The target is a SWIM-type domain-containing protein from an uncultured Caudovirales phage.

Target sequence: MKDVTMGIEWRTVQLFLEVDGVCEVEIDADNNSKVRCTCKSFSTVARCKHVKHVKKSMSENGGNYSISIPENVDEEEAFAAMGDTKLFRDFIIKYGKVEVLD

Starting antibody Fv, numbered sequentially along its heavy (H:) and light (L:) chains: VH: QVQLQQPGTELVKPGASVKLSCKASGYTFTKYHIHWVKQRPGQGLEWIGHINPRDGETNYNEKFKRMATLTVDKSSSTAYMQLSSLTSEDSAVYYCARSTKELPTAFEYWGQGTSVTVSS VL: EIQMTQTTSSLSASLGDRVTISCRASQDISNNLNWYQQKPDGTVKLLIYYATSSLSGVPSRFSGSGSGTDYSLTISNLEQEDIATYFCQQWDGLPLTFGGGTKLEIK

Predicted starting complex, target first:
Amino acid sequence: MKDVTMGIEWRTVQLFLEVDGVCEVEIDADNNSKVRCTCKSFSTVARCKHVKHVKKSMSENGGNYSISIPENVDEEEAFAAMGDTKLFRDFIIKYGKVEVLD
Amino acid sequence: QVQLQQPGTELVKPGASVKLSCKASGYTFTKYHIHWVKQRPGQGLEWIGHINPRDGETNYNEKFKRMATLTVDKSSSTAYMQLSSLTSEDSAVYYCARSTKELPTAFEYWGQGTSVTVSS
Amino acid sequence: EIQMTQTTSSLSASLGDRVTISCRASQDISNNLNWYQQKPDGTVKLLIYYATSSLSGVPSRFSGSGSGTDYSLTISNLEQEDIATYFCQQWDGLPLTFGGGTKLEIK
């Protein structure tokens, strides 16, 4: 397997609902310190309430982010998603809890 | 290939204004922020501000807000910075820079800089 | 405003050396830090972002490290083309701010 783009694989870990649509917080698959968001604020100044929320949650959970998923999700689908960032994103879009921040 | 073209020098009298240009090529101009950075001789770098070419939205370092104005001309893919009421302390090299795709606050491509000299 | 300090303003080293350039933030910046190289002709290049991630095309002898308030750029196996001034820059808060720079010379 050729490793073409080290450190560029982003996993969507949390969805947030805003007035202008849904935004995604992503964490680099190989480096938990790299956190970004698709929202306008992050795309402008690399700061937003969504990344702040996710980073705070990680600091309170030993550096990991806990993802809320329904109880009866197909185990094979979940396992497959853990191995591929594109499948993981589809999985989070399909099953992930959408949060609303004040 | 991405290029940001800046004029090499500008000579300006104290109290006057100057409008510095930054001509972008090799990419879609409206997709990336343009930042401006000041460097006095032998000194570090100071961030002046940035502009989003799509809608003209700006953010300024408060230190420069009274003297710097950032604009764009989408039809010519050119960013401008006007500096007003210049003093000798404004003599510096001024860079424009384009953000990375992944991070709007990392400056991936830089112009060669315009050396502004303020003297009578 | 977040202040960035590069205590060493000038550094001399020999070809082949391992050189470490330090940068300290006035507060925790959560790895929101970039490193830049400015050549003597004024040309500026982004080397590292997110404190440790190299841009494509940057030689592997450049590496970034650190966390919290203390960060470092390490150049292994120093080469002639590495003669430059190196700046750190934080993006944890506005205004974006740079360290004062560390000028690297080959002796």

Every structure and binding effect described here is computed, and none has been measured.

With H:T105L+L:Y50Q in place, the binder is predicted to fall far below the starting design, our initial running best. H:T105 in CDR-H3 packs against target V45 and A46, while L:Y50 in CDR-L2 lies against W10 and K34 and hydrogen-bonds to the V35 backbone. The variant has no reliable pose, so either change could be responsible.

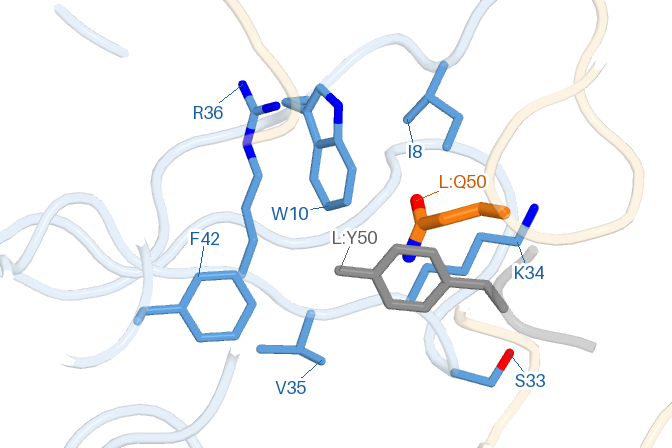
L:Y50Q near target W10, K34 and V35, with the old side chain gray, the new one orange and target residues blue. Dashes in these pictures mark polar contacts in a single prediction; the text counts only contacts that most of the models share.

Once H:T105E+L:D92F is in the sequence, predicted affinity is much lower. L:D92 in CDR-L3 normally makes a backbone hydrogen bond to target R47. No convincing pose emerges, though a charge beside the nonpolar V45 and A46 could be costly.

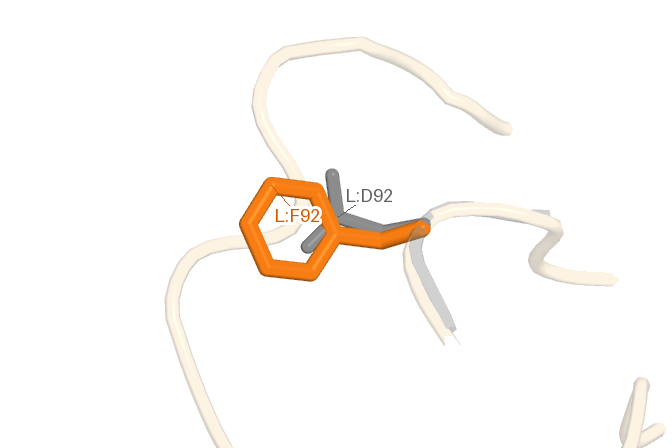
L:D92F laid onto the earlier pose, with no target residue close enough to draw.

In the H:T105S+L:D92A variant, modelled recognition is far poorer. These smaller side chains also leave the placement uncertain. Serine lacks threonine's methyl group, which may matter against target V45 and A46, but the L:D92 carboxylate goes too.

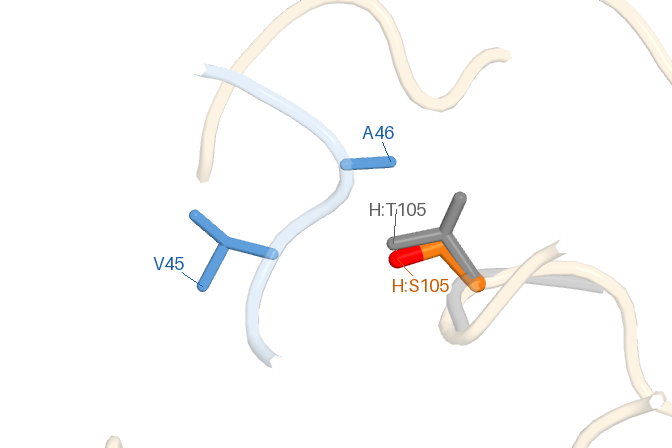
H:T105S laid onto the earlier pose, with target V45 and A46.

Set against the running best, H:H33F+L:S30W shows superior predicted binding. In CDR-H1, a histidine that only grazes target S43 and T44 becomes a phenylalanine packed on T44. In CDR-L1, a serine just brushing K55 becomes a tryptophan that lies against K55 and S59, with a backbone hydrogen bond to K55. Both rings plausibly bury more surface, outweighing the loss of H:L103's packing on target F42. We carry both changes forward.

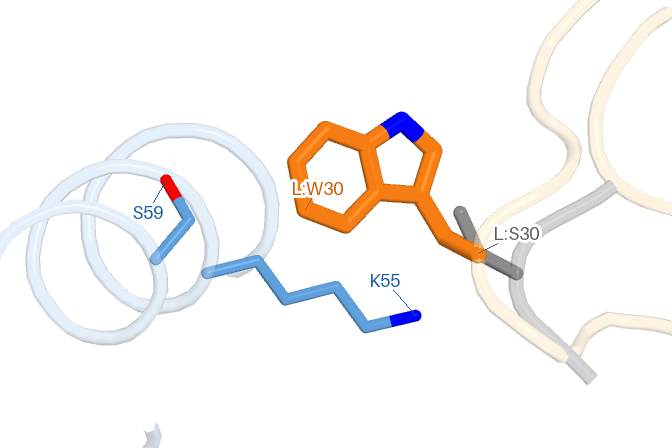
L:S30W with target K55 and S59.

The L:Y50P+L:G93V variant is expected to bind far less tightly than this new running best. Proline removes the ring on target K34 and the bond to V35, while valine replaces a CDR-L3 glycine that skims R47. Both restrict the backbone and might distort their loops, but there is no dependable pose to check.

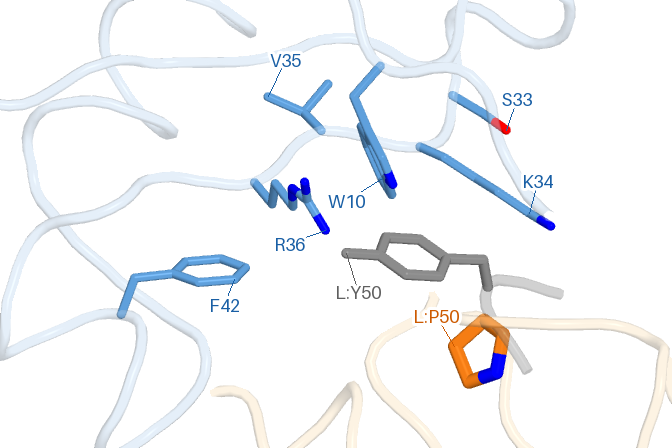
L:Y50P with target W10, K34 and V35.

With L:Y49W+L:T52V in place, the binder badly underperforms the running best in the prediction. Framework residue L:Y49 only grazes target K34, and tryptophan there packs on T5. Valine cannot keep L:T52's hydrogen bond to target N31, and L:Y50 loses its bond to V35. The extra packing seems a poor trade for those bonds.

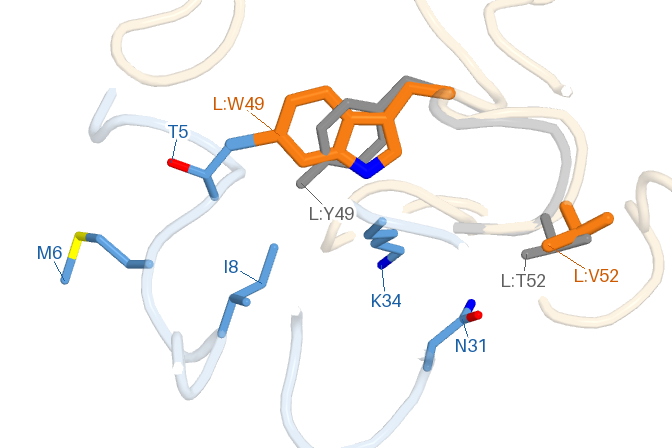
L:Y49W+L:T52V with target T5, N31 and K34.

Once L:Y49M+L:Y50M is introduced, computed affinity drops sharply. Two tyrosines near target K34 become flexible chains with neither ring nor hydroxyl. That could undo the attachment at K34 and V35, although the model settles on no clear arrangement.

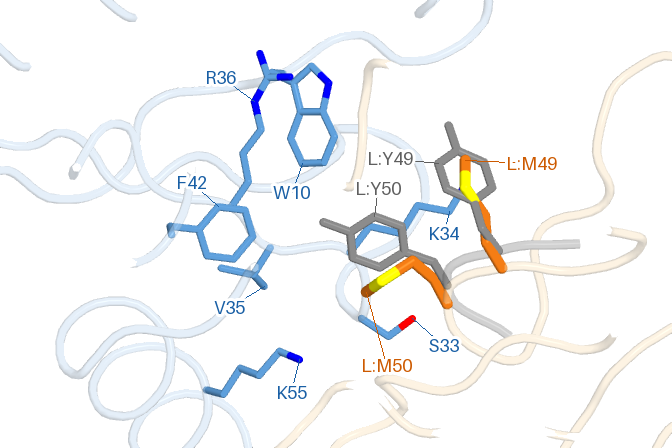
L:Y49M+L:Y50M with target W10, K34 and V35.

In the L:N32A+L:S54T variant, predicted recognition is much poorer. In the running best, L:N32 in CDR-L1 hydrogen-bonds to target K55, and alanine loses that contact. Threonine brings CDR-L2 position 54 only into glancing contact with M6. H:L103 regains F42 and L:T52 gains a bond to K34, apparently without compensating.

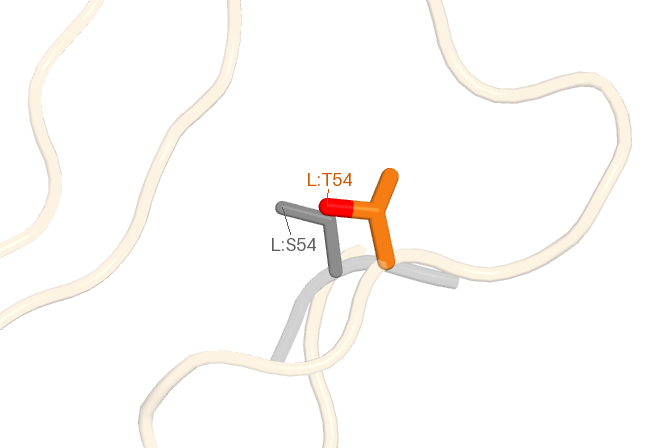
L:S54T, with no target residue close enough to draw.

Compared with the running best, L:Y49F+L:Y50F is far inferior in modelled binding. L:F49 packs on target T5 and I8, and L:F50 on W10 and K34, but the bond to V35 is gone, as is L:N32's bond to K55. The F42 and K34 gains of the previous step recur. Since both rings survive, I suspect a hydroxyl matters, most likely that of L:Y50.

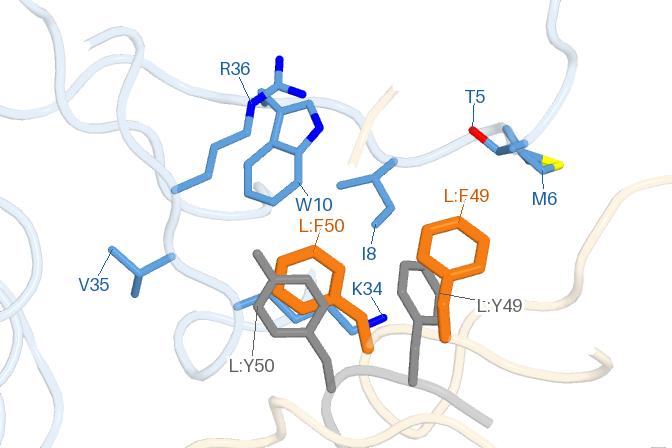
L:Y49F+L:Y50F with target T5, I8, W10, K34 and V35.

The H:P104N+L:Y50I variant is predicted to bind much more weakly than the running best. H:P104 rests on target S43, T44 and A46 and probably stiffens CDR-H3. Asparagine is more flexible and polar, and isoleucine cannot supply tyrosine's bond to V35. Without a trustworthy pose, these remain possibilities.

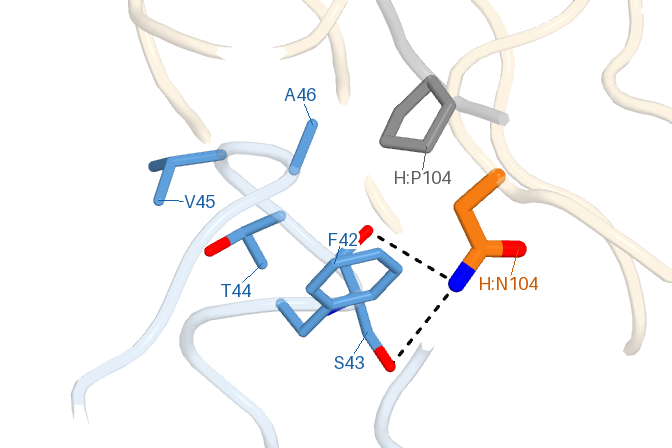
H:P104N with target S43, T44 and A46.

With H:T105V+H:F107M in place, the binder is predicted to outperform the running best. Valine keeps threonine's branched shape and its packing on target V45 and A46, with a methyl replacing the hydroxyl, which may suit that nonpolar patch. CDR-H3 position 107 makes no lasting target contact before or after, so any effect there is presumably indirect. The contacts cannot apportion the gain, and both changes join the running best.

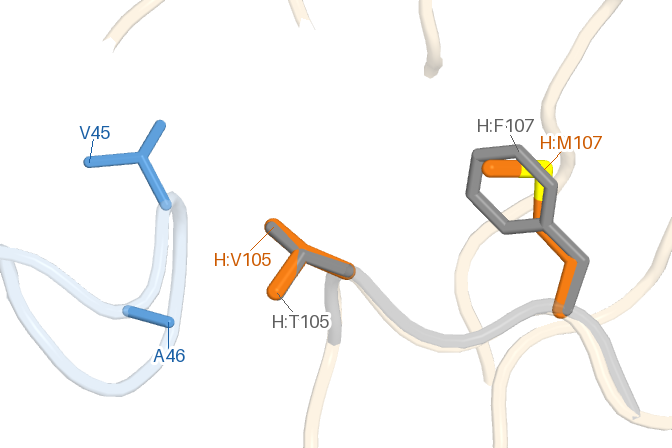
H:T105V+H:F107M with target V45 and A46.

Once H:L103V+L:Y50S is in the sequence, expected affinity is far lower. H:L103, back on target F42 in the running best, is shortened, and L:Y50 loses its ring. The pose is unresolved, but serine's hydroxyl probably cannot reach as far as tyrosine's does toward V35.

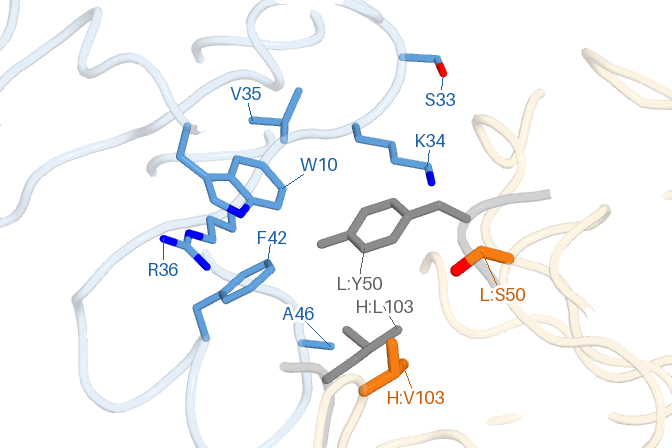
H:L103V+L:Y50S with target K34, V35 and F42.

In the H:E57M+L:N31L variant, computed recognition is much poorer. Methionine in CDR-H2 exchanges a salt bridge with target K40 for packing on T44. Leucine in CDR-L1 packs on S33, as the asparagine does. At target K34, L:T52 gains a hydrogen bond and L:S53 loses its packing. The missing charge pair is the likeliest cost.

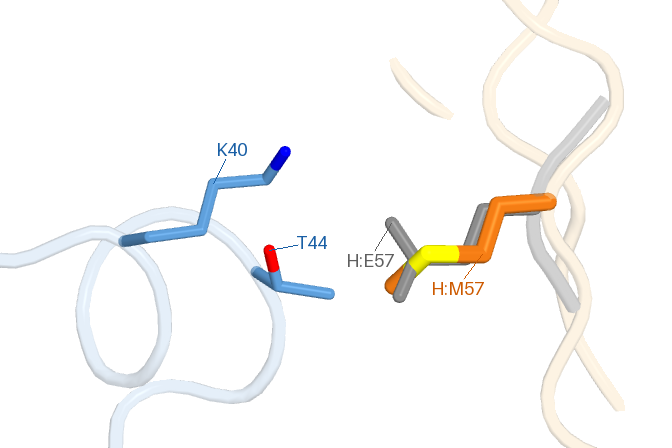
H:E57M with target K40 and T44.

Set beside the running best, L:N32Q+L:S53Y has far inferior predicted binding. Glutamine lengthens the amide that bonds to target K55, and tyrosine replaces a small CDR-L2 serine that packs on and bonds to K34. Crowding is plausible, though no reliable pose shows it.

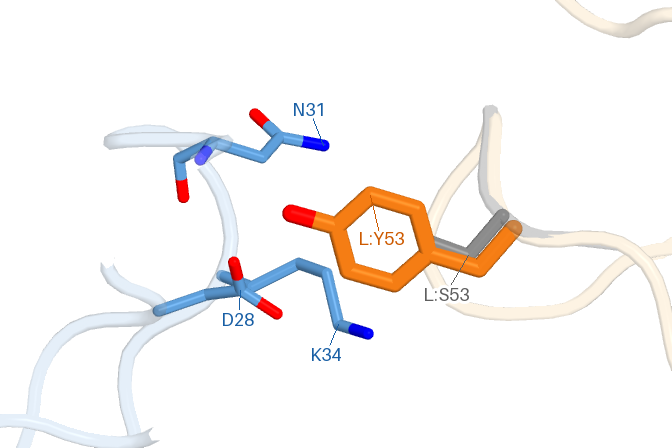
L:S53Y laid onto the earlier pose, with target D28, N31 and K34.

The H:L103I+L:W91L variant is expected to bind far less tightly than the running best. Isoleucine moves the branch point of the side chain on target F42, and leucine removes the broad CDR-L3 ring on A46. The model cannot place this variant, which hints that hydrophobicity alone is not enough.

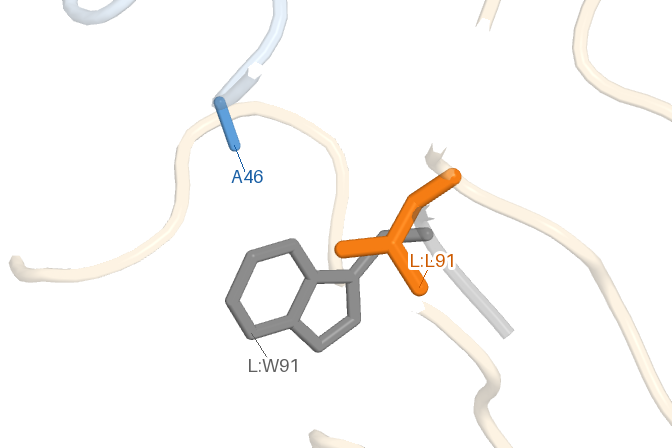
L:W91L with target A46.

With H:F33Y+L:N32D in place, the binder falls well short of the running best in the prediction. Tyrosine keeps the packing on target T44 and adds a hydrogen bond, aspartate turns the K55 hydrogen bond into a salt bridge, and L:T52 bonds to K34. Against that, H:P104 leaves A46 and L:S53 stops packing on K34. These contacts do not readily explain so large a drop.

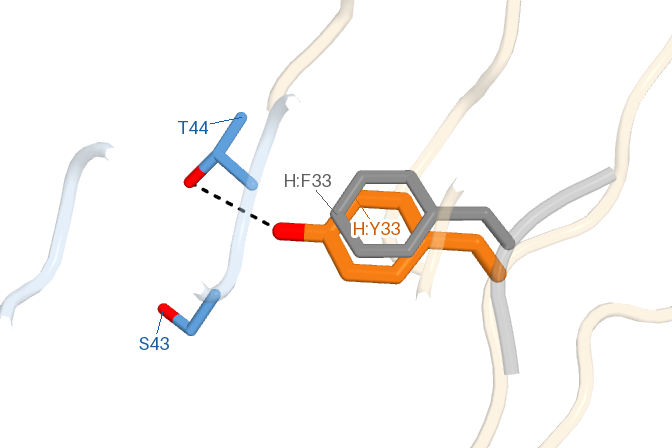
H:F33Y with target S43 and T44.

Once L:Y49L+L:Y50F is introduced, modelled affinity is much lower. L:L49 packs on target M6, L:F50 on M6, W10 and K34, and H:E102 reaches D3 and M6. The V35 bond is again absent, and added contact near the target's N-terminus does not appear to replace it.

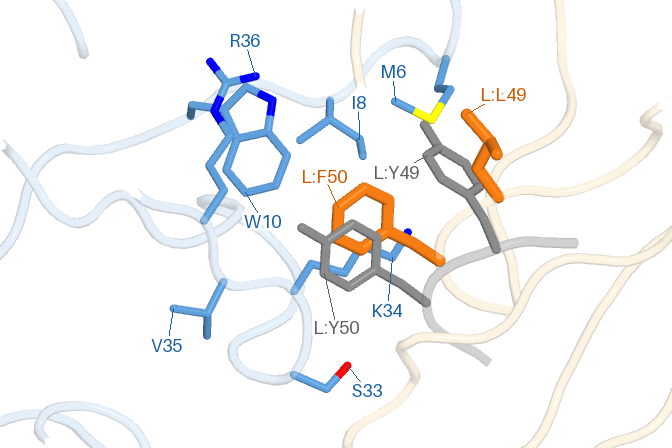
L:Y49L+L:Y50F with target M6, W10, K34 and V35.

In the H:N59D+L:N32D variant, predicted recognition is far poorer. CDR-H2 position 59 goes from brushing target T44 and V45 to brushing only V45. L:D32 again forms a salt bridge with K55, but the pose shifts. H:E57 loses K40, H:V105 loses V45 and H:P104 trades S43 for V45, while L:W30 gains M58 and L:T52 bonds to K34. The new charge pair seems not to repay the disruption on the heavy-chain side.

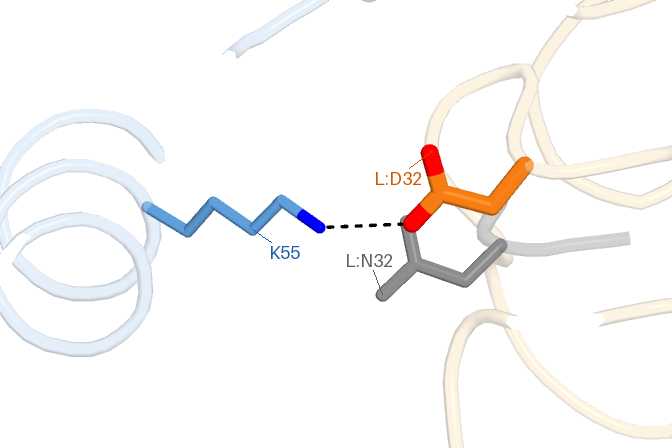
L:N32D with target K55.

The best design overall carries H:H33F+H:T105V+H:F107M+L:S30W. It is predicted to bind far better than the start, with moderate confidence in its interface.

Final sequence: VH: QVQLQQPGTELVKPGASVKLSCKASGYTFTKYFIHWVKQRPGQGLEWIGHINPRDGETNYNEKFKRMATLTVDKSSSTAYMQLSSLTSEDSAVYYCARSTKELPVAMEYWGQGTSVTVSS VL: EIQMTQTTSSLSASLGDRVTISCRASQDIWNNLNWYQQKPDGTVKLLIYYATSSLSGVPSRFSGSGSGTDYSLTISNLEQEDIATYFCQQWDGLPLTFGGGTKLEIK

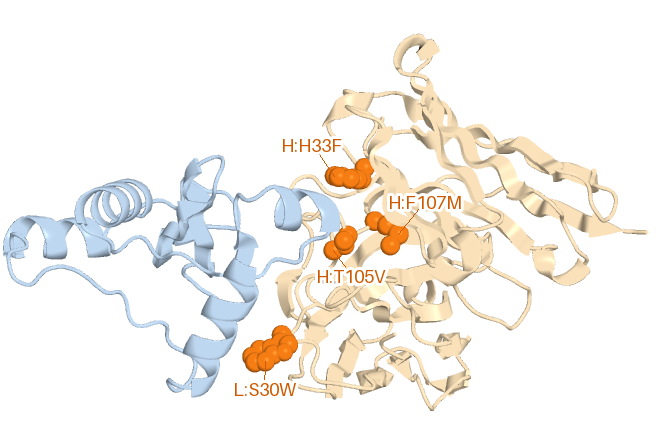
The whole final complex, with the target pale blue, the binder pale orange and side chains that differ from the start as orange spheres.

Because every step pairs two changes, preferences at single positions are inferences. Along target F42 to A46, the predictions favor well-fitted, largely nonpolar side chains: H:F33 on T44, H:L103 on F42, H:P104 across S43, T44 and A46, a compact branched H:V105 on V45 and A46, and L:W91 and L:L94 alongside. They favor an acid at H:57 for target K40 and keeping L:D92, whose backbone bonds to R47. At target K55 and S59, they favor a large ring at L:30 beside a neutral asparagine at L:32.

Around target N31 to V35, the predictions favor tyrosine at L:50, bonded to the V35 backbone, with small hydroxyl-bearing residues at L:52 and L:53. They argue against replacing that tyrosine, even with phenylalanine, against giving up hydrogen bonds or the K40 salt bridge for extra packing, and against aspartate at L:32, however attractive its salt bridge looks.